Mutating a nanobody against a STAS domain protein

The target, a STAS domain protein from Planctomycetota: MVTTTTQGAVAVLAVDAPLNAESSDALRSAVEALPRIGRPQLVIDLSGVPLIDSAGCEALLDVRDSVCDIGGACCLAGVAPLCRDILWAAGLDEGFDVFQGTKEAVASYAR

The starting nanobody, numbered sequentially along its chain: QVQLQESGGGLVEAGGSLRLSCLGSGLTSSIIINGWFRQAPGKEREFVASINRDGGRINYADSVKGRFTISRDNAKNTVYLQMSSLKPEDTAVYYCAGLTLSLDIVWGQGTQVTVSS

Folding the sequences together gives this model.
Amino acid sequence: MVTTTTQGAVAVLAVDAPLNAESSDALRSAVEALPRIGRPQLVIDLSGVPLIDSAGCEALLDVRDSVCDIGGACCLAGVAPLCRDILWAAGLDEGFDVFQGTKEAVASYAR
Amino acid sequence: QVQLQESGGGLVEAGGSLRLSCLGSGLTSSIIINGWFRQAPGKEREFVASINRDGGRINYADSVKGRFTISRDNAKNTVYLQMSSLKPEDTAVYYCAGLTLSLDIVWGQGTQVTVSS
């Protein structure tokens, strides 16, 4: 499942399932449903994600690209050790800023 | 294609030990990460341990750290889970998994581990 919350101006999208084709569709839909006010600041909270497959990796890239295309930013929080190794193996580890938790990730957007 | 088959499950008393094996066949060279997951009745499948191809990246769930050891024998195409100091809470069906180069997940059929008090 994907749950959207807001912490200040930052949208936090929490995934609580394996990040696969089904949950990736939910993640994309949640991003599309975000208010179009200014440049988005997004955190994808992966602390509830035990496993990421190829569809999940593609969705993370799609979300990042769509947010960056409109001048926003996107980061990851709470990546479990297996998922960190999957992202590293997929070549995505340098494509995202990754934080231990949502608190740190949200704080990164402070100026 | 790659196939994974678990073995070594069974009934063991609390405090005991058990070694699970995951034998790979087919295109085993395509697997870049091997892992163990478990599922207790009425619960979601949870991560237990993982190991990458060269053994340099090993991870454990907090609930099993210090008690379980994942290892591999590349000559035998086998990944092991050595379980020690077993608790009734470890009772579950244990599944081995492999992540391929294309980032697809291959699962074994599962082996039952039952820890009696």

All structures and outcomes here are computed predictions, not assay measurements.

Relative to the starting design, the first parent, L103Y made the predicted interaction with the target much weaker. In CDR3, L103 had packed against target S54 and A90 and formed a backbone hydrogen bond with S54. Tyrosine gave no reliable pose, perhaps because its ring was too large for this spot.

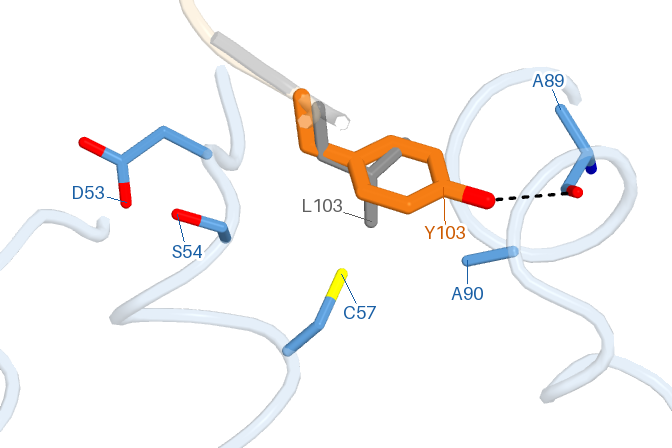
L103Y near target S54, C57 and A90, with the old side chain gray, the new one orange and target residues blue. The close-ups each come from a single predicted structure, whose polar contacts are dashed; the text goes by what most predictions agree on, which may be fewer bonds.

The predicted affinity conferred by S50T+R57Y trailed the parent's by a wide margin. In CDR2, S50 had only grazed target L82, while R57 had formed a salt bridge with target D85 and lain against W88. The variant could not be placed with confidence. Losing the charge pair may have mattered, but the mutations were not separated.

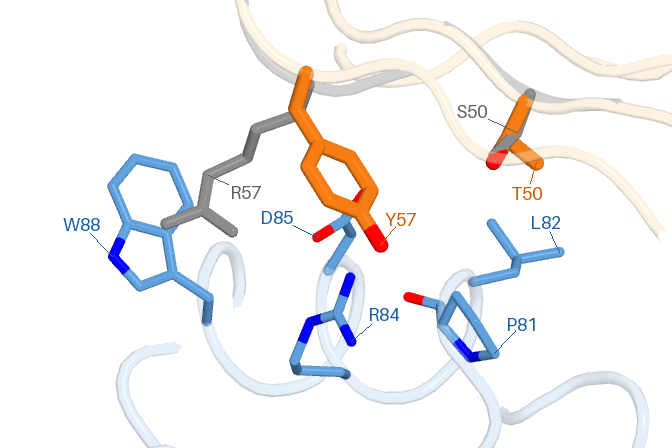
S50T+R57Y laid onto the parent's pose, near target L82, D85 and W88.

The I33F+D104E variant was predicted to bind far less strongly than the parent. I33 in CDR1 had rested on target D85 and I86, whereas D104 in CDR3 scarcely reached target S54. No dependable pose emerged. Crowding of the target helix by phenylalanine is a plausible, unproven cause.

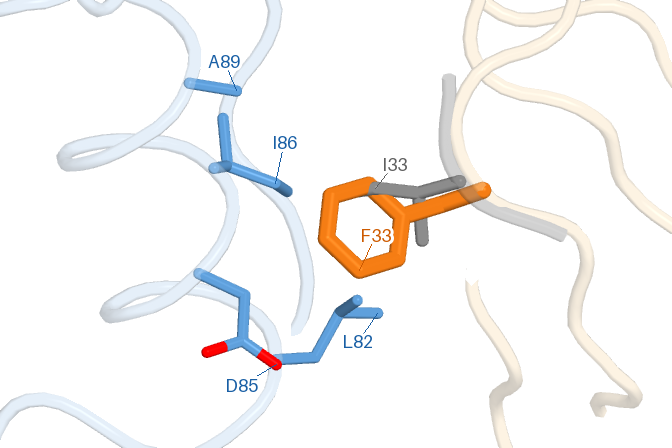
I33F beside target D85 and I86.

The computed outcome of L103N for target engagement was a loss, and the pose became uncertain. Asparagine is close to leucine in size but polar, so it may have been a poor partner for the methyl group of target A90.

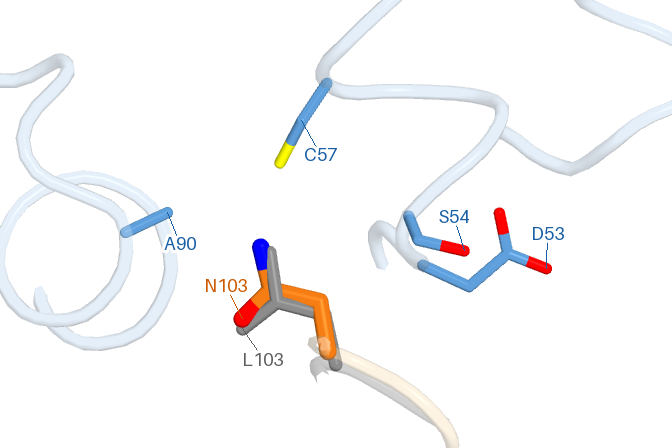
L103N near target S54, C57 and A90.

For L101R, the prediction was improved binding, and this design became the parent. Neither leucine nor arginine at this CDR3 position touched the target consistently, so the contacts do not explain the gain.

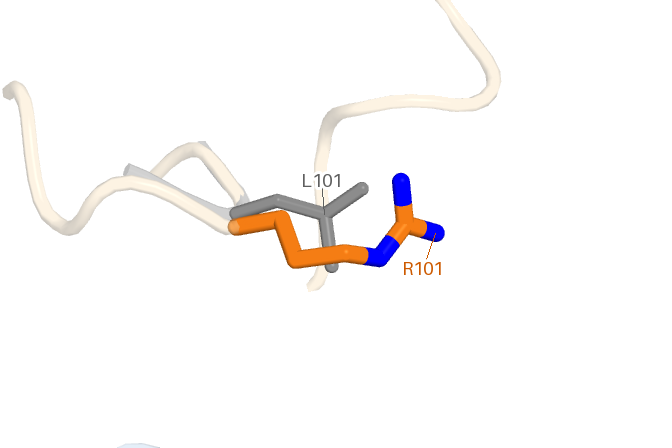
L101R, with no target residue close enough to be drawn.

Relative to the new parent, L99I+L103A made the predicted interaction much stronger, and both mutations were kept. In CDR3, I99 retained leucine's hydrophobic contact with target I86. A103 gave up contacts with target C57 and A90, but kept the backbone hydrogen bond to S54 and now lay against D53. Elsewhere, binder I32 reached target A89, binder D104 hydrogen-bonded to target S54, and binder I105 met target D53. A smaller residue at 103 may have let the nanobody settle closer, although L99I could also have contributed.

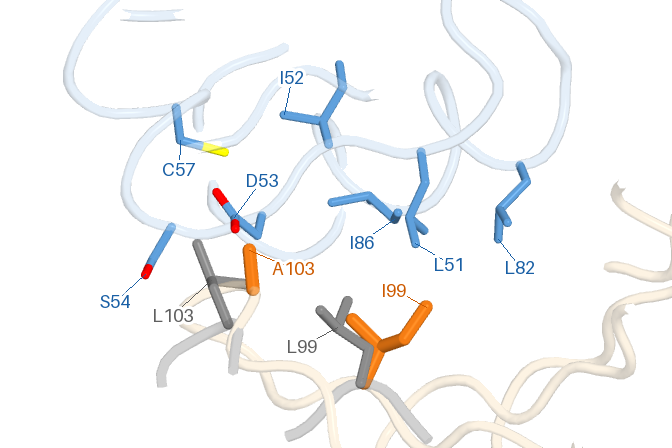
L99I+L103A near target D53, S54 and I86.

The modelled affinity conferred by S50F+D54I exceeded the parent's, and this CDR2 pair was carried forward. Where serine had hardly met the target, F50 spread across target P81, L82 and D85. Binder position 54, previously without a steady contact, now set an isoleucine against target W88. Binder N52 gained a hydrogen bond to target D85 as binder N59 lost one, and binder R57 left target W88. Both new side chains probably helped by covering nonpolar surface.

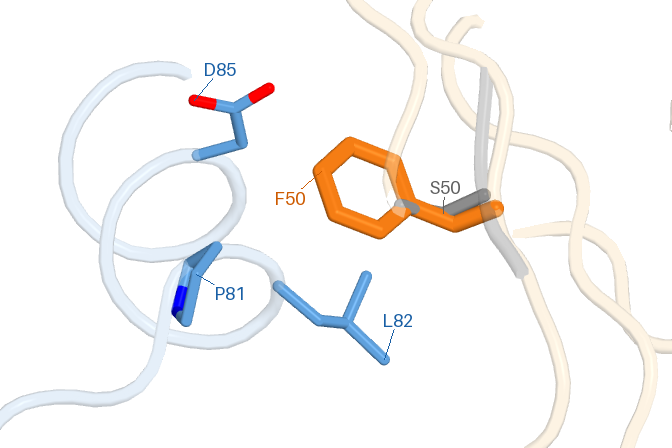
S50F beside target P81, L82 and D85.

The I58T+A103L variant was expected to bind far less strongly than the parent. Position 58 in CDR2 had no steady contact with either residue. The restored L103 touched target C57 and A90 again, but left D53, and the contacts of binder I32 with target A89 and binder D104 with target S54 disappeared. This partial reversal supports a small residue at 103, though I58T may have had its own cost.

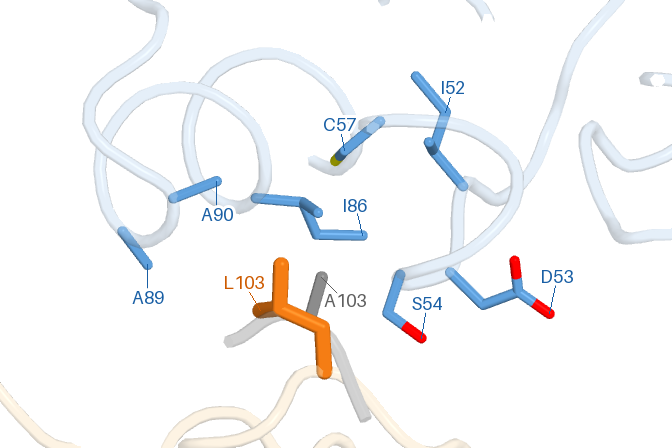
A103L near target D53, S54, C57 and A90.

The predicted outcome of I54V+S102V was a large loss. Valine, one carbon shorter than isoleucine, no longer held binder position 54 against target W88. Position 102 in CDR3 only brushed target S54 before and after. The lost tryptophan contact is the visible suspect, but it was not tested alone.

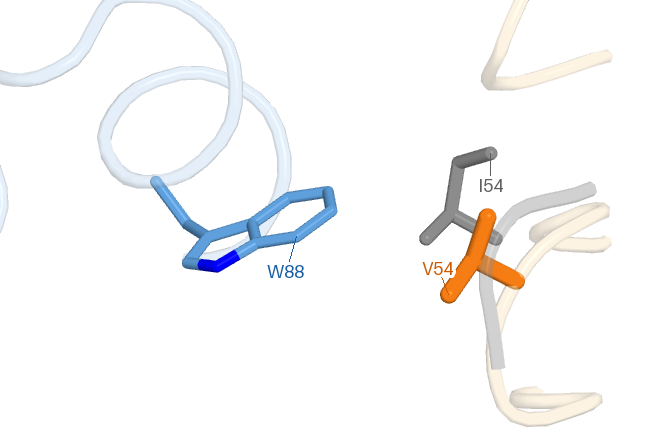
I54V beside target W88.

For G55V+S102R+D104E, the model indicated improved binding, and this design became the parent. V55 in CDR2 added a hydrophobic contact with target W88 that glycine had lacked. R102 remained at the margin of target S54, and E104 lost the hydrogen bond that aspartate had made to that serine. Fuller coverage of the tryptophan may have outweighed this loss, though no single mutation can be credited.

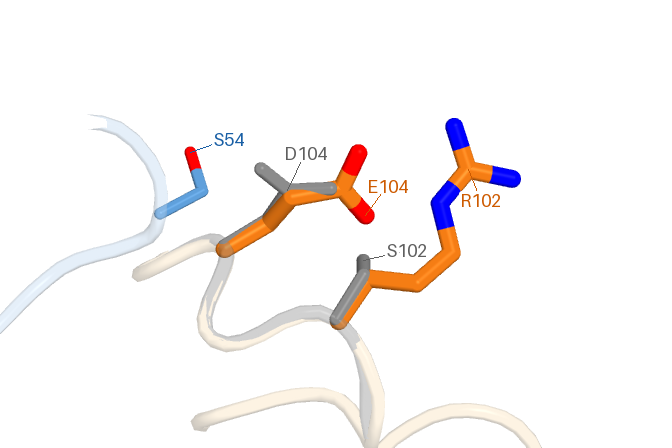
S102R and D104E near target S54.

Relative to the parent, F50L+I99T made the predicted interaction much weaker, with no trustworthy pose. The design removed the aromatic ring from target P81, L82 and D85, and replaced the isoleucine beside target I86 with a smaller, polar residue. Either change could have weakened the hydrophobic packing.

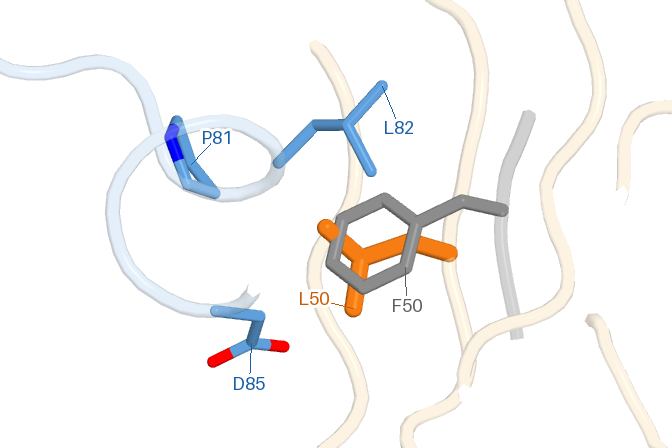
F50L near target P81, L82 and D85.

The computed affinity conferred by I105R fell far below the parent's. I105 in CDR3 had lain against target L51 and D53, in a loop. Arginine might in principle pair with the aspartate, yet no convincing pose was found. This suggests that the position needs a nonpolar partner for L51.

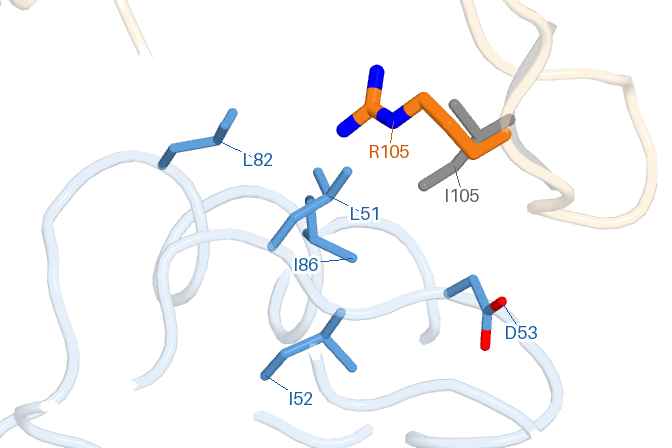
I105R laid onto the parent's pose, near target L51 and D53.

The I32T+I33M+R102T variant was predicted to bind much less strongly than the parent. In CDR1, T32 kept only a glancing contact with target A89, where isoleucine had packed, while M33 still met target D85 and I86. Position 102 stayed peripheral to target S54. Thinner coverage of A89 may have contributed, as may methionine's greater flexibility.

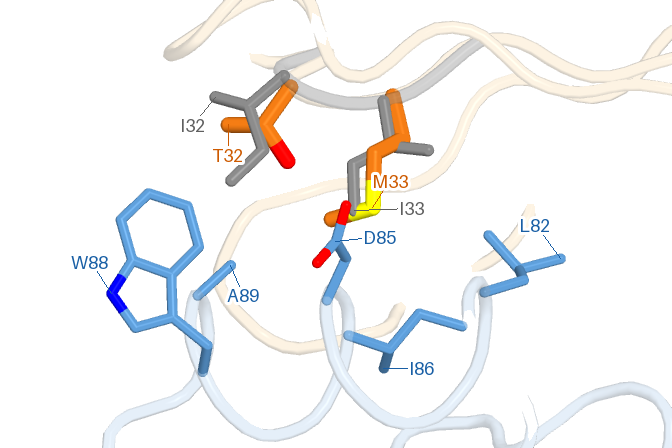
I32T+I33M near target D85, I86 and A89.

The modelled outcome of N52Y+R101N+A103K was a large loss, and the pose was unresolved. In the parent, binder N52 hydrogen-bonded to target D85, R101 had by now acquired a backbone hydrogen bond with target A90, and A103 sat against target D53 and S54. Tyrosine may have disrupted the bond to D85, and a long lysine at 103 would run against the apparent preference there for a small residue.

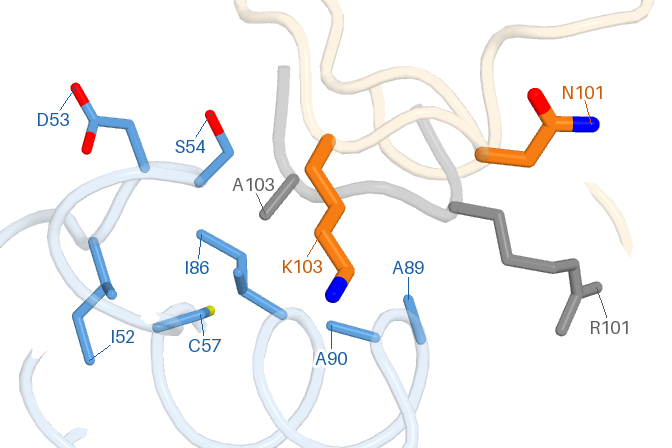
R101N and A103K laid onto the parent's pose, near target D53, S54 and A90.

For F50A+I99T, the prediction was severely impaired binding. T99 still touched target I86, but A50 merely grazed target L82 and no longer covered P81 or D85. This fits an important role for the phenylalanine, although threonine's polarity could also have been costly.

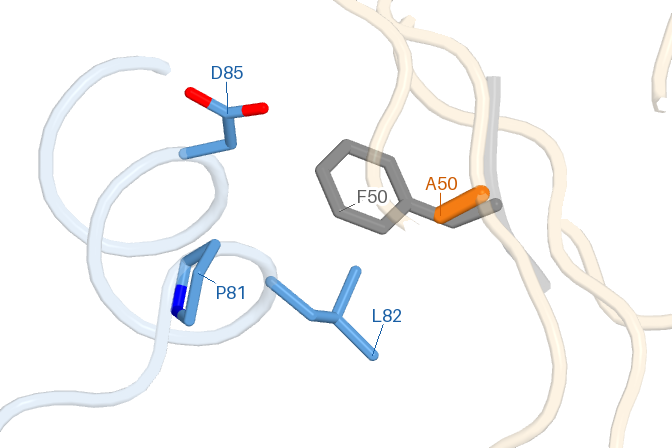
F50A near target P81, L82 and D85.

Relative to the parent, V55M made the predicted interaction neither clearly stronger nor weaker, so valine stayed. Methionine also lay against target W88, and binder R57 gained a contact with target R84. Either hydrophobic side chain seemed adequate here.

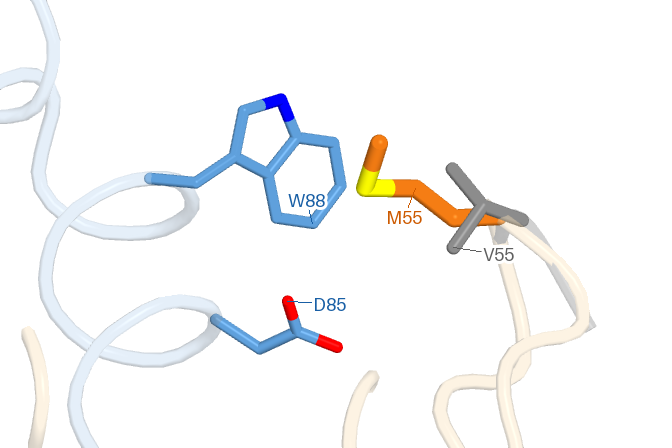
V55M near target D85 and W88.

The expected affinity conferred by F50P+I99V lagged far behind the parent's, and the variant had no reliable pose. Proline removed the ring covering target P81, L82 and D85 and may have distorted the binder's backbone. Valine shortened the side chain facing target I86. Their separate costs are unknown.

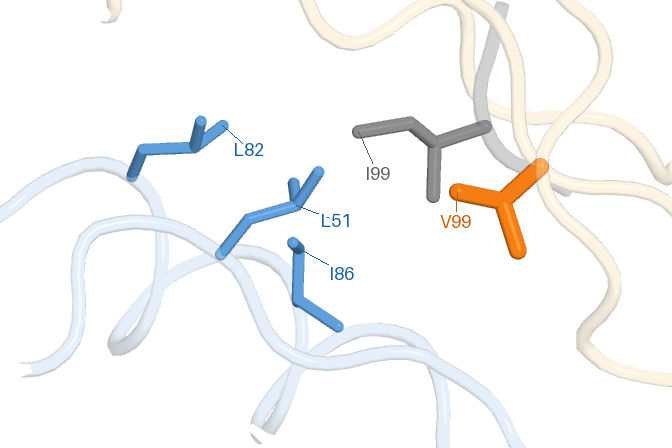
I99V laid onto the parent's pose, near target L82 and I86.

The R57T+N59H+R101P variant was predicted to bind less strongly than the parent. Binder T57 lost the salt bridge and hardly reached target D85. In CDR2, H59 preserved asparagine's contact with target P81, and in CDR3, P101 kept the backbone hydrogen bond to target A90. The missing charge pair is the likeliest explanation, though it was not isolated.

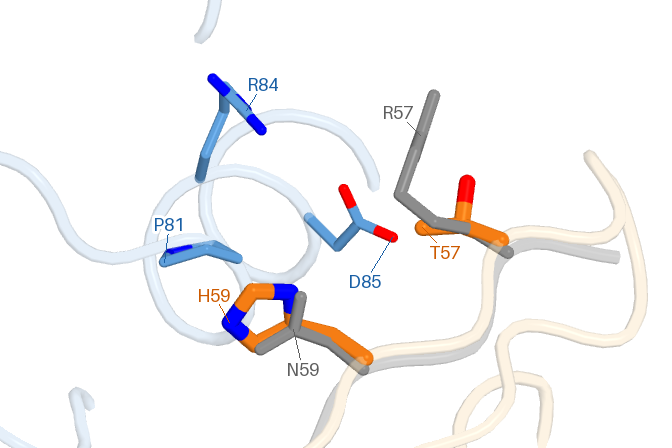
R57T+N59H near target P81, R84 and D85.

The best design overall carried S50F+D54I+G55V+L99I+L101R+S102R+L103A+D104E. It had a confidently modelled interface and was predicted to bind far more strongly than the starting nanobody.

Its sequence: QVQLQESGGGLVEAGGSLRLSCLGSGLTSSIIINGWFRQAPGKEREFVAFINRIVGRINYADSVKGRFTISRDNAKNTVYLQMSSLKPEDTAVYYCAGITRRAEIVWGQGTQVTVSS

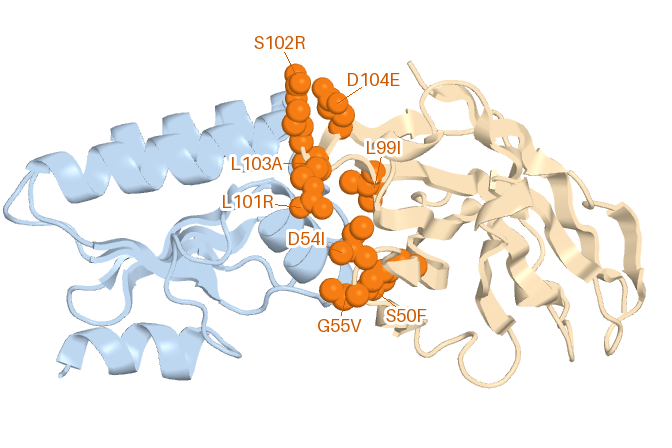
The final complex, with the target pale blue, the binder pale orange and the side chains that differ from the start as orange spheres.

The predictions favor broad hydrophobic coverage of the target's helical surface from P81 to A90. On the binder, that means an aromatic F50 over target P81 and L82, isoleucines at 33 and 99 against target I86, and I32 against target A89. Target W88 is best covered by isoleucine at binder 54 and valine or methionine at 55. Binder I105 and the framework residues F37, F47 and W107, which were never varied, complete the nonpolar contacts with target L51 and L82.

The favored polar contacts are a salt bridge from binder R57 and a hydrogen bond from binder N52, both to target D85, along with backbone hydrogen bonds from binder 101 to target A90 and binder 103 to target S54. Alanine appears to suit 103, and arginine was favored over leucine at 101 for unclear reasons. The predictions argue against bulky residues at 103, arginine at 105, losing the charge at 57, and smaller or more polar residues at 32, 50 and 99. Most of these preferences come from combined mutations, so they are less certain for any one position.